Researcher: The target is a reverse transcriptase zinc-binding domain-containing protein from Gossypium, possibly just one domain of it.

Target sequence: MGIESFRWLVGNGQSILFWEDAWCGDRPLRVEFPRLFRLALNKKGKVIDFSISKGFKEVNWTDLFSRPLLEREVQMVSSLKEAVSNMILFPEVEDKLLWKHDSK

Starting nanobody, numbered sequentially: QVQLQESGGGLVQSGGSLRLSCAASRNILILNSIGWYRQAPGNQRELVASIIDRDIEVYVDSVKGRFTISRDIAENTVYLQMNSLNPEDTAVYYCKGGRLSRGTYYTYWGKGTQVTVSS

Backbone model:
Amino acid sequence: MGIESFRWLVGNGQSILFWEDAWCGDRPLRVEFPRLFRLALNKKGKVIDFSISKGFKEVNWTDLFSRPLLEREVQMVSSLKEAVSNMILFPEVEDKLLWKHDSK
Amino acid sequence: QVQLQESGGGLVQSGGSLRLSCAASRNILILNSIGWYRQAPGNQRELVASIIDRDIEVYVDSVKGRFTISRDIAENTVYLQMNSLNPEDTAVYYCKGGRLSRGTYYTYWGKGTQVTVSS
Repeated sequence: MGIESFRWLVGNGQSILFWEDAWCGDRPLRVEFPRLFRLALNKKGKVIDFSISKGFKEVNWTDLFSRPLLEREVQMVSSLKEAVSNMILFPEVEDKLLWKHDSK
Repeated sequence: QVQLQESGGGLVQSGGSLRLSCAASRNILILNSIGWYRQAPGNQRELVASIIDRDIEVYVDSVKGRFTISRDIAENTVYLQMNSLNPEDTAVYYCKGGRLSRGTYYTYWGKGTQVTVSS
């Protein structure tokens, strides 16, 4: 509801919902990838729960969904991978919720 | 479409500094990420530094404290200030932009600029 009013700055990824919270891109990943969200096994997971070695480059994305993916869904996963691929988690840094007018 | 053009590469002595520029053909605020990758001979292209979601700066460990990413929104330009360069920093440096829109991630690459650090 207030998605455009708040967003998260990722630190350790422990406070941020991977699918539901705005932490990657302009909108929650659930909104950007609704078909993948519907297929997701872990709809309530935190960002850290999806990471491997403090990042997302080693993630086996096909294991995250309830069935083998169709060709179009594989393309959607490729876009999801690209969207999160540069994010690095910092274990000693807390996640921060920001009001949009404070983010410059 | 966003076009990216790097400049500022060249030959520099070890311990020296260079500043790379990446000029974008459109407002860089439409990009969810913009930053720098590099590729040394025989290696895969790797992240160096990036600005994500307009605010978050990410650096690979090997350049932390030596490299600084910044931007000038009015000039549609992103910079990489590289200090304390060593020969291991020798690579082609690429500007990369990314935009997530309606479930599709659009990627834009520059052509690259060579950085060579001599002993």

Modeller: Every structure and binding effect here is computed, not measured.

Researcher: How would you characterise the impact on the bound state of changing the binder's Ile56 to Met?

Modeller: The bound state is predicted to be stabilised. In CDR2, Ile56 rests against the target's Leu9, whereas Met lies against its Met87 and Phe90. The longer, flexible side chain probably reaches this hydrophobic patch more easily. This variant becomes the parent sequence.

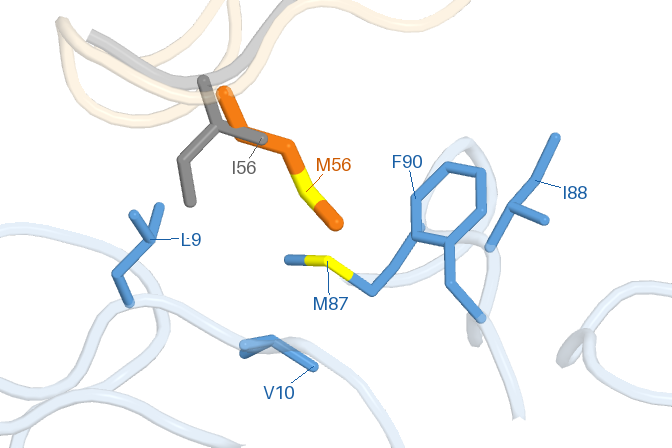
Ile56 to Met near the target's Leu9, Met87 and Phe90, with the old side chain gray, the new one orange and target residues blue. In every panel, a dashed line is a polar contact in that particular model; only those that persist from model to model count as bonds in the text.

Researcher: If Leu100 to Met were the only difference from the parent sequence, would binding remain the same?

Modeller: No, predicted binding falls sharply. Leu100, in CDR3, sits against the target's Glu32 and Phe33, and with Met no reliable pose emerges. Both are hydrophobic, so leucine's branched shape may be what matters.

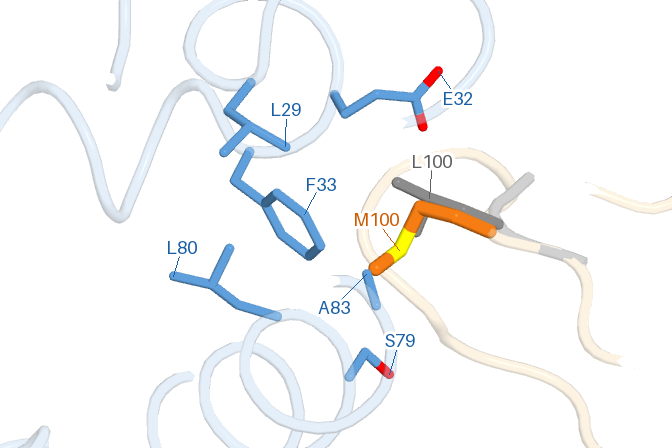
Leu100 to Met, overlaid on the parent pose, near the target's Glu32 and Phe33.

Researcher: Rate Gly103 to Asp as positive, negative or null for affinity.

Modeller: Strongly negative, by prediction. The backbone of this CDR3 glycine hydrogen-bonds to the target's Glu32, while the variant cannot be placed confidently. Asp may bring a negative charge too near that glutamate, or restrict a loop shape that glycine allows.

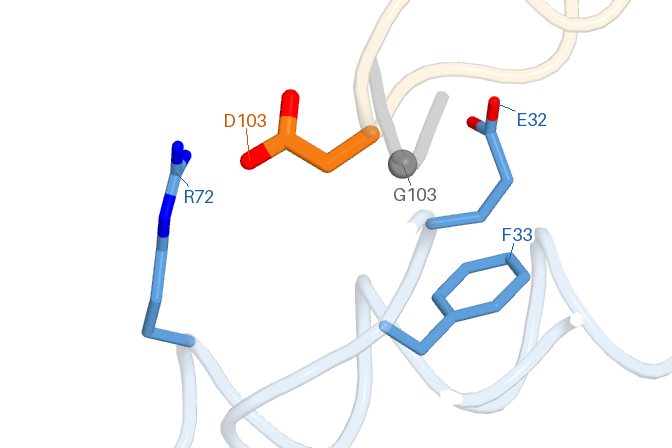
Gly103 to Asp, overlaid on the parent pose, near the target's Glu32 and Phe33.

Researcher: Gain, loss or no change from Asp53 to Leu?

Modeller: A predicted loss. Asp53, in CDR2, forms a salt bridge with the target's Arg7 and a hydrogen bond to its Gly25 backbone. Leu loses both, though it keeps the packing against the target's Cys24 and a backbone hydrogen bond to Arg7. The carboxylate's polar contacts seem to be the missing piece.

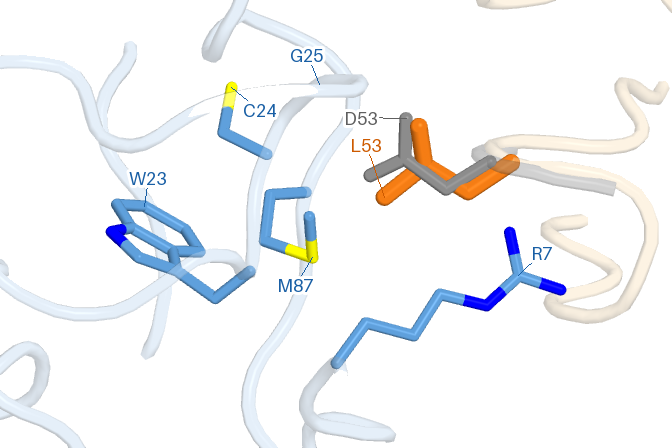
Asp53 to Leu beside the target's Arg7, Cys24 and Gly25.

Researcher: Is Met56 to Lys bad news for binding?

Modeller: Yes, modelled binding suffers badly. Met56 nestles against the target's Met87 and Phe90, but Lys yields no dependable pose. It has similar reach, so the likely trouble is putting a charge on a hydrophobic patch.

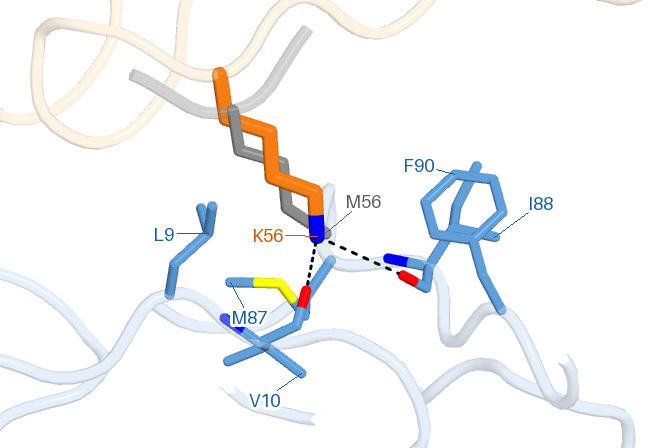
Met56 to Lys near the target's Met87, Ile88 and Phe90.

Researcher: What does Asp53 to Ser do to the bound state?

Modeller: It is predicted to be greatly destabilised, and the binder's placement becomes uncertain. Ser can hydrogen-bond, but it has no charge for the target's Arg7 and less bulk to set against Cys24. That may explain why it fares worse than Leu, which retains the packing.

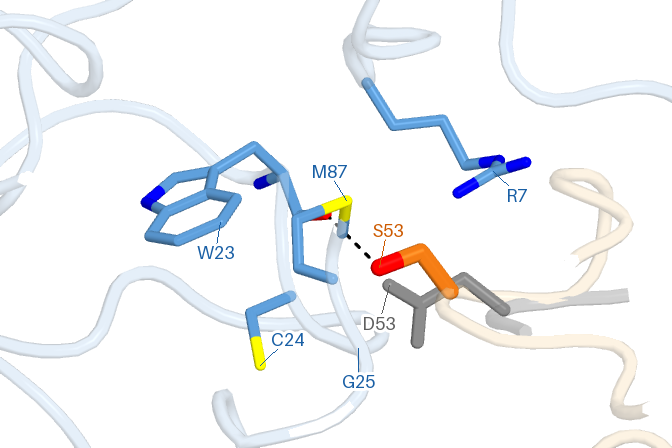
Asp53 to Ser beside the target's Arg7, Cys24 and Gly25.

Researcher: With Val58 to Ala as the only difference, would binding stay the same?

Modeller: No, it is expected to drop steeply. Val58, in CDR2, leans on the target's Ile88, and Ala leaves no convincing pose. Removing two methyl groups probably takes away a needed hydrophobic contact.

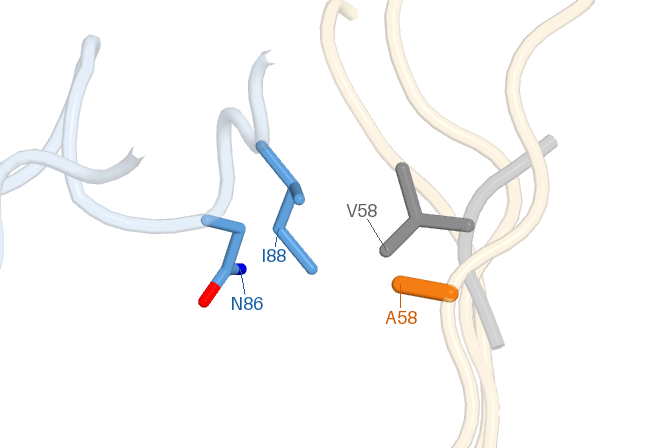
Val58 to Ala near the target's Asn86 and Ile88.

Researcher: Is Tyr105 to Arg positive, negative or null for affinity?

Modeller: Very negative, most likely, as predicted here. Tyr105, in CDR3, lies across the target's helical residues Ser79, Glu82 and Ala83, with its backbone hydrogen-bonded to Ser79. Arg could in principle pair with Glu82, yet no trustworthy pose results. The ring's broad face may count for more than charge.

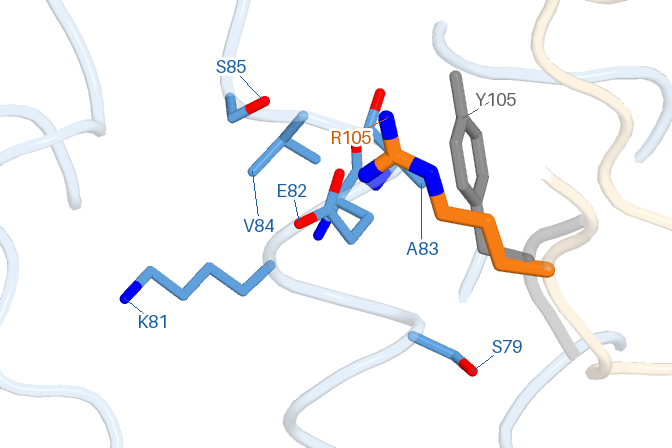
Tyr105 to Arg, overlaid on the parent pose, near the target's Ser79, Glu82 and Ala83.

Researcher: Gain, loss or no change from Asp53 to Gly?

Modeller: A large computed loss. Gly holds no lasting contact with the target, giving up the links to Arg7, Cys24 and Gly25. A close approach between two positive charges, the binder's Arg54 and the target's Arg7, also disappears, but apparently that is little compensation.

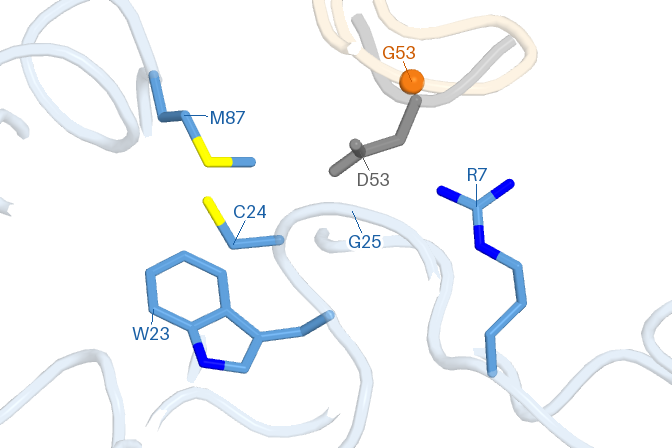
Asp53 to Gly beside the target's Arg7, Cys24 and Gly25.

Researcher: Is Leu100 to Val bad news?

Modeller: Yes, predicted binding suffers heavily, and no pose can be trusted. Val is branched but shorter than Leu, so it may fall short of the target's Glu32 and Phe33. Together with the Met result, this suggests that both length and shape matter.

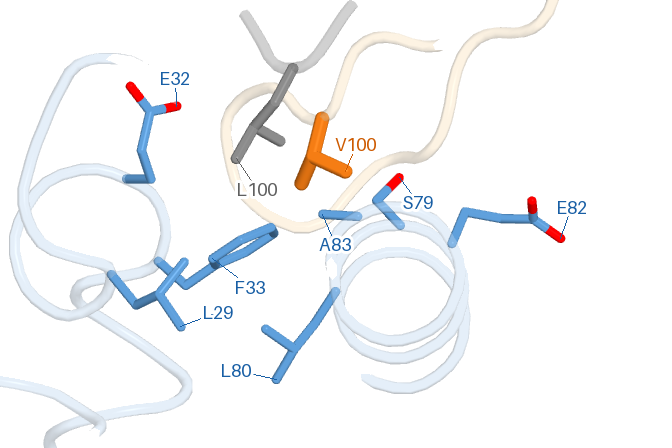
Leu100 to Val, overlaid on the parent pose, near the target's Glu32 and Phe33.

Researcher: How does Tyr105 to Lys affect the bound state?

Modeller: It is severely destabilised in the prediction. As with Arg, the binder finds no clear placement. A slender, charged chain seems a poor substitute for a ring covering the target's Ser79, Glu82 and Ala83.

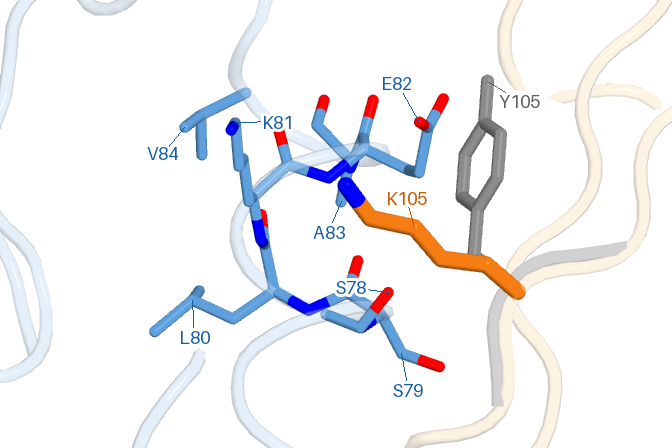
Tyr105 to Lys, overlaid on the parent pose, near the target's Ser79, Glu82 and Ala83.

Researcher: If only Leu100 to Gly separated a variant from the parent sequence, would binding hold steady?

Modeller: No, it is predicted to decrease greatly, with the pose again unresolved. Gly offers no side chain to the target's Glu32 and Phe33, and it may also loosen CDR3.

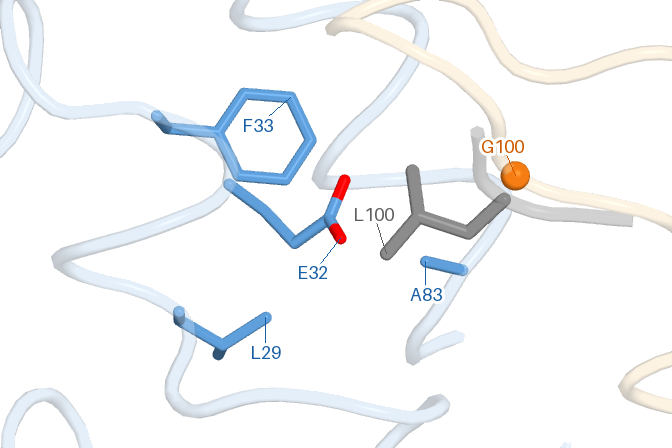
Leu100 to Gly, overlaid on the parent pose, near the target's Glu32 and Phe33.

Researcher: How would you rate Arg102 to Val for affinity?

Modeller: Negative, according to the prediction. This CDR3 position keeps its backbone hydrogen bond to the target's Glu32, and the binder's Leu100 even gains contact with the target's Ala83. The contacts don't explain the decline, though Arg may offer a looser attraction to the glutamate.

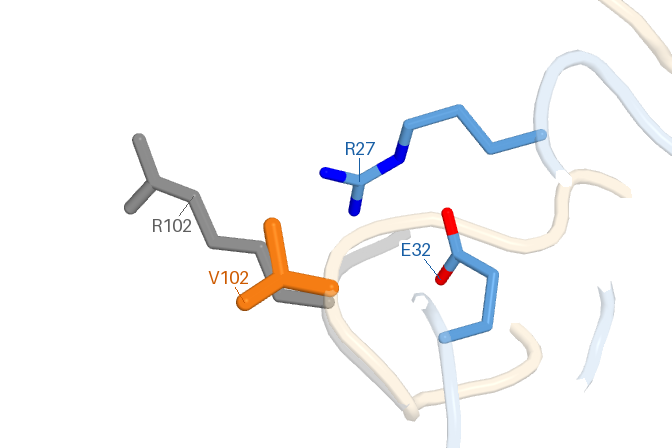
Arg102 to Val near the target's Arg27 and Glu32.

Researcher: Gain, loss or no change from Ile52 to Met?

Modeller: Essentially no predicted change. At this CDR2 position, both side chains press against the target's Asn86 and Met87, so Met appears to fill the space about as well. The parent sequence keeps Ile.

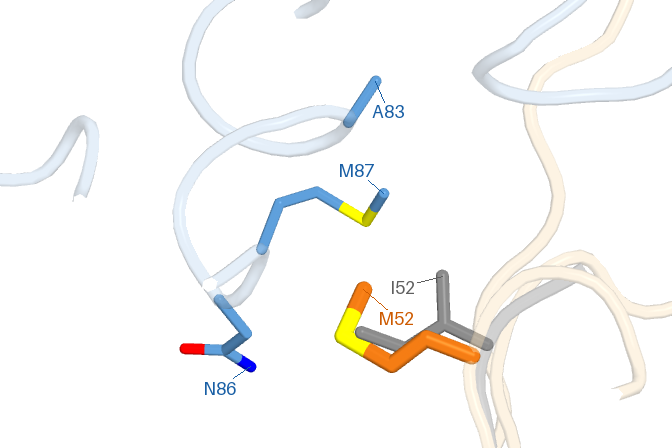
Ile52 to Met beside the target's Asn86 and Met87.

Researcher: Does Ile52 to Ala spell trouble for binding?

Modeller: Yes, modelled binding suffers. Ala makes no consistent contact with the target, and the pose shifts. The binder's framework Tyr37 loses its hydrogen bond to the target's Asn86, and Asp53 loses its bond to Gly25. The binder's Asp53 and Arg54 now touch the target's Leu9, and Arg54 moves away from Arg7 and bonds to the Glu94 backbone. Bulk at position 52 probably helps seat the binder.

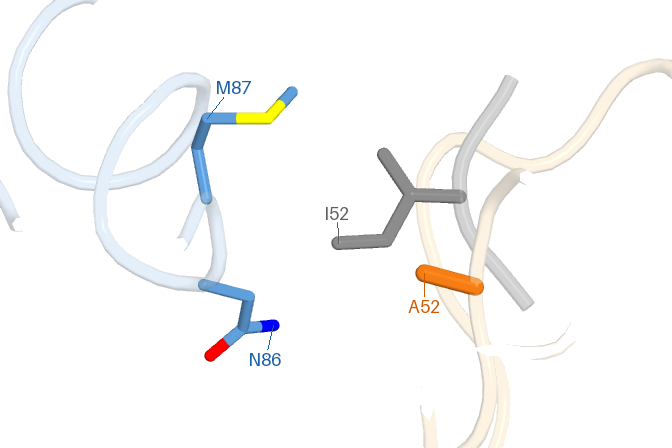
Ile52 to Ala beside the target's Asn86 and Met87.

Researcher: How would you characterise the impact of the binder's Asn32 to His on the bound state?

Modeller: It is predicted to be greatly stabilised. Asn32, in CDR1, only grazes the target's Gly25. His packs against the target's Cys24 and Ala83 and hydrogen-bonds to the Ala83 backbone. Its ring seems to fill an underused space while supplying a polar partner. This variant is the new parent sequence.

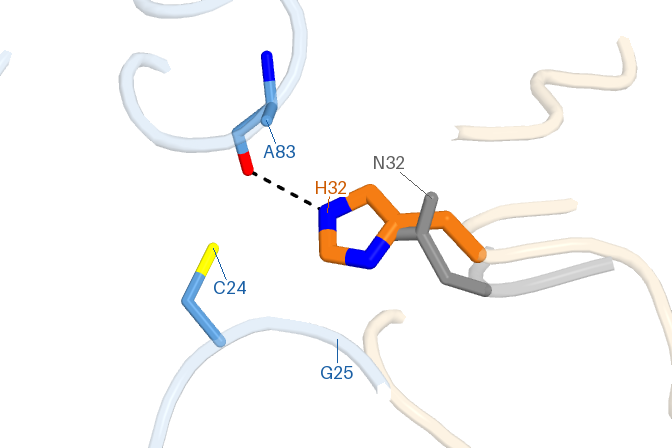
Asn32 to His near the target's Cys24, Gly25 and Ala83.

Researcher: Would binding remain the same with just Arg54 to His?

Modeller: No, it is expected to decrease. In this parent sequence, Arg54 of CDR2 forms a salt bridge with the target's Asp26, while His makes no persistent contact. Being shorter and mostly uncharged, it probably cannot replace that pairing.

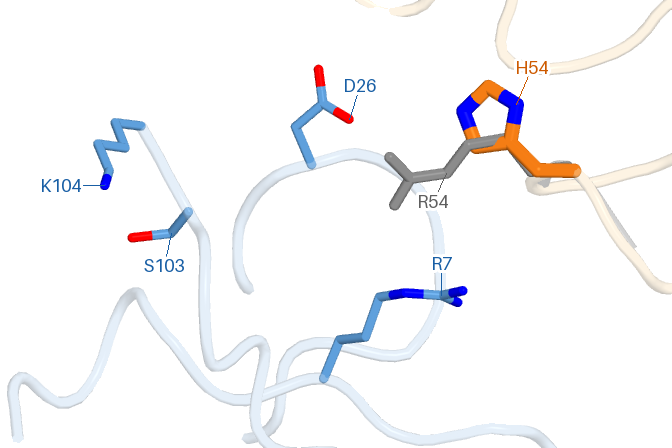
Arg54 to His near the target's Arg7 and Asp26.

Researcher: Positive, negative or null for Ile52 to Val?

Modeller: Strongly negative for predicted affinity. Val still touches the target's Asn86 and Met87, so the contacts don't account for a drop this large. It is consistent with a need for bulk, since Met is tolerated and Ala also loses ground.

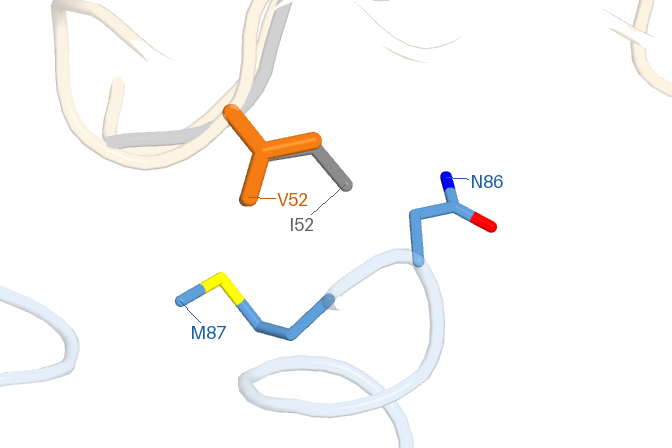
Ile52 to Val beside the target's Asn86 and Met87.

Researcher: Gain, loss or no change from Tyr105 to Phe?

Modeller: A predicted gain, and it is carried forward. Phe keeps the backbone hydrogen bond to the target's Ser79 and the packing across Ser79, Glu82 and Ala83. The unchanged contacts don't show why it helps, but the hydroxyl appears dispensable and may be costly to bury.

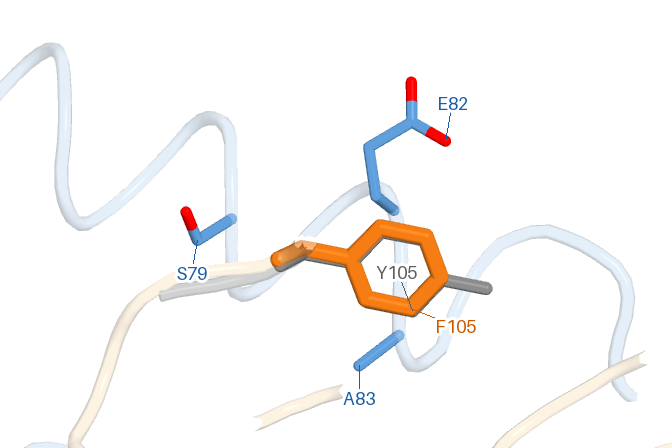
Tyr105 to Phe against the target's Ser79, Glu82 and Ala83.

Researcher: Which design comes out best overall?

Modeller: The one combining Ile56 to Met, Asn32 to His and Tyr105 to Phe. It is predicted to bind far better than the starting nanobody, with a confidently modelled interface.

Final sequence: QVQLQESGGGLVQSGGSLRLSCAASRNILILHSIGWYRQAPGNQRELVASIIDRDMEVYVDSVKGRFTISRDIAENTVYLQMNSLNPEDTAVYYCKGGRLSRGTFYTYWGKGTQVTVSS

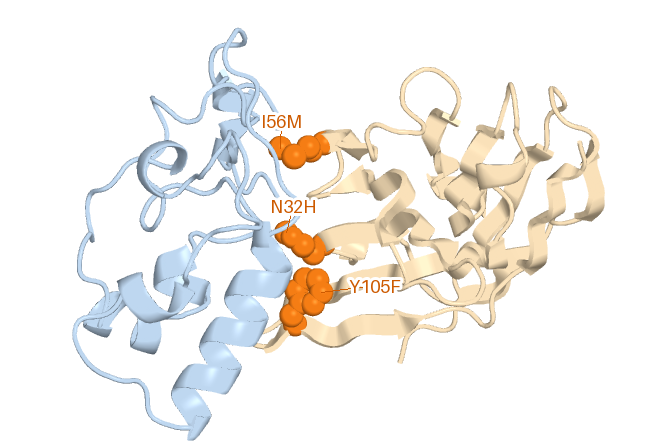
The final complex, with the target pale blue, the binder pale orange and the side chains that differ from the start as orange spheres.

Researcher: What does this target want from a binder?

Modeller: The predictions favor close hydrophobic packing with a few well-placed polar contacts. In CDR1, they favor His32, which bridges the target's Cys24 and Ala83.

In CDR2, they favor Ile or Met at 52 against the target's Asn86 and Met87, Val58 against Ile88, and Met56, which finally rests on Val10, Met87 and Ile88. Asp53 supplies the negative charge for the target's Arg7. Arg is preferred to His at 54, although in the final model it lies near the target's like-charged Lys100 and lacks the Asp26 salt bridge.

In CDR3, they favor Leu100 against the target's Glu32 and Phe33, Arg102 and Gly103 with their backbones bonded to Glu32, and an aromatic ring at 105, preferably Phe. The binder's Tyr37 and Lys96 also pair with the target's Asn86 and Glu82, respectively, but no variant tests them.

The predictions argue against shrinking the binder's residues 52, 58 or 100, replacing Leu100 even with Met, or removing the carboxylate at 53. They also disfavor Val at 102, Asp at 103 and a positive charge at 56 or 105.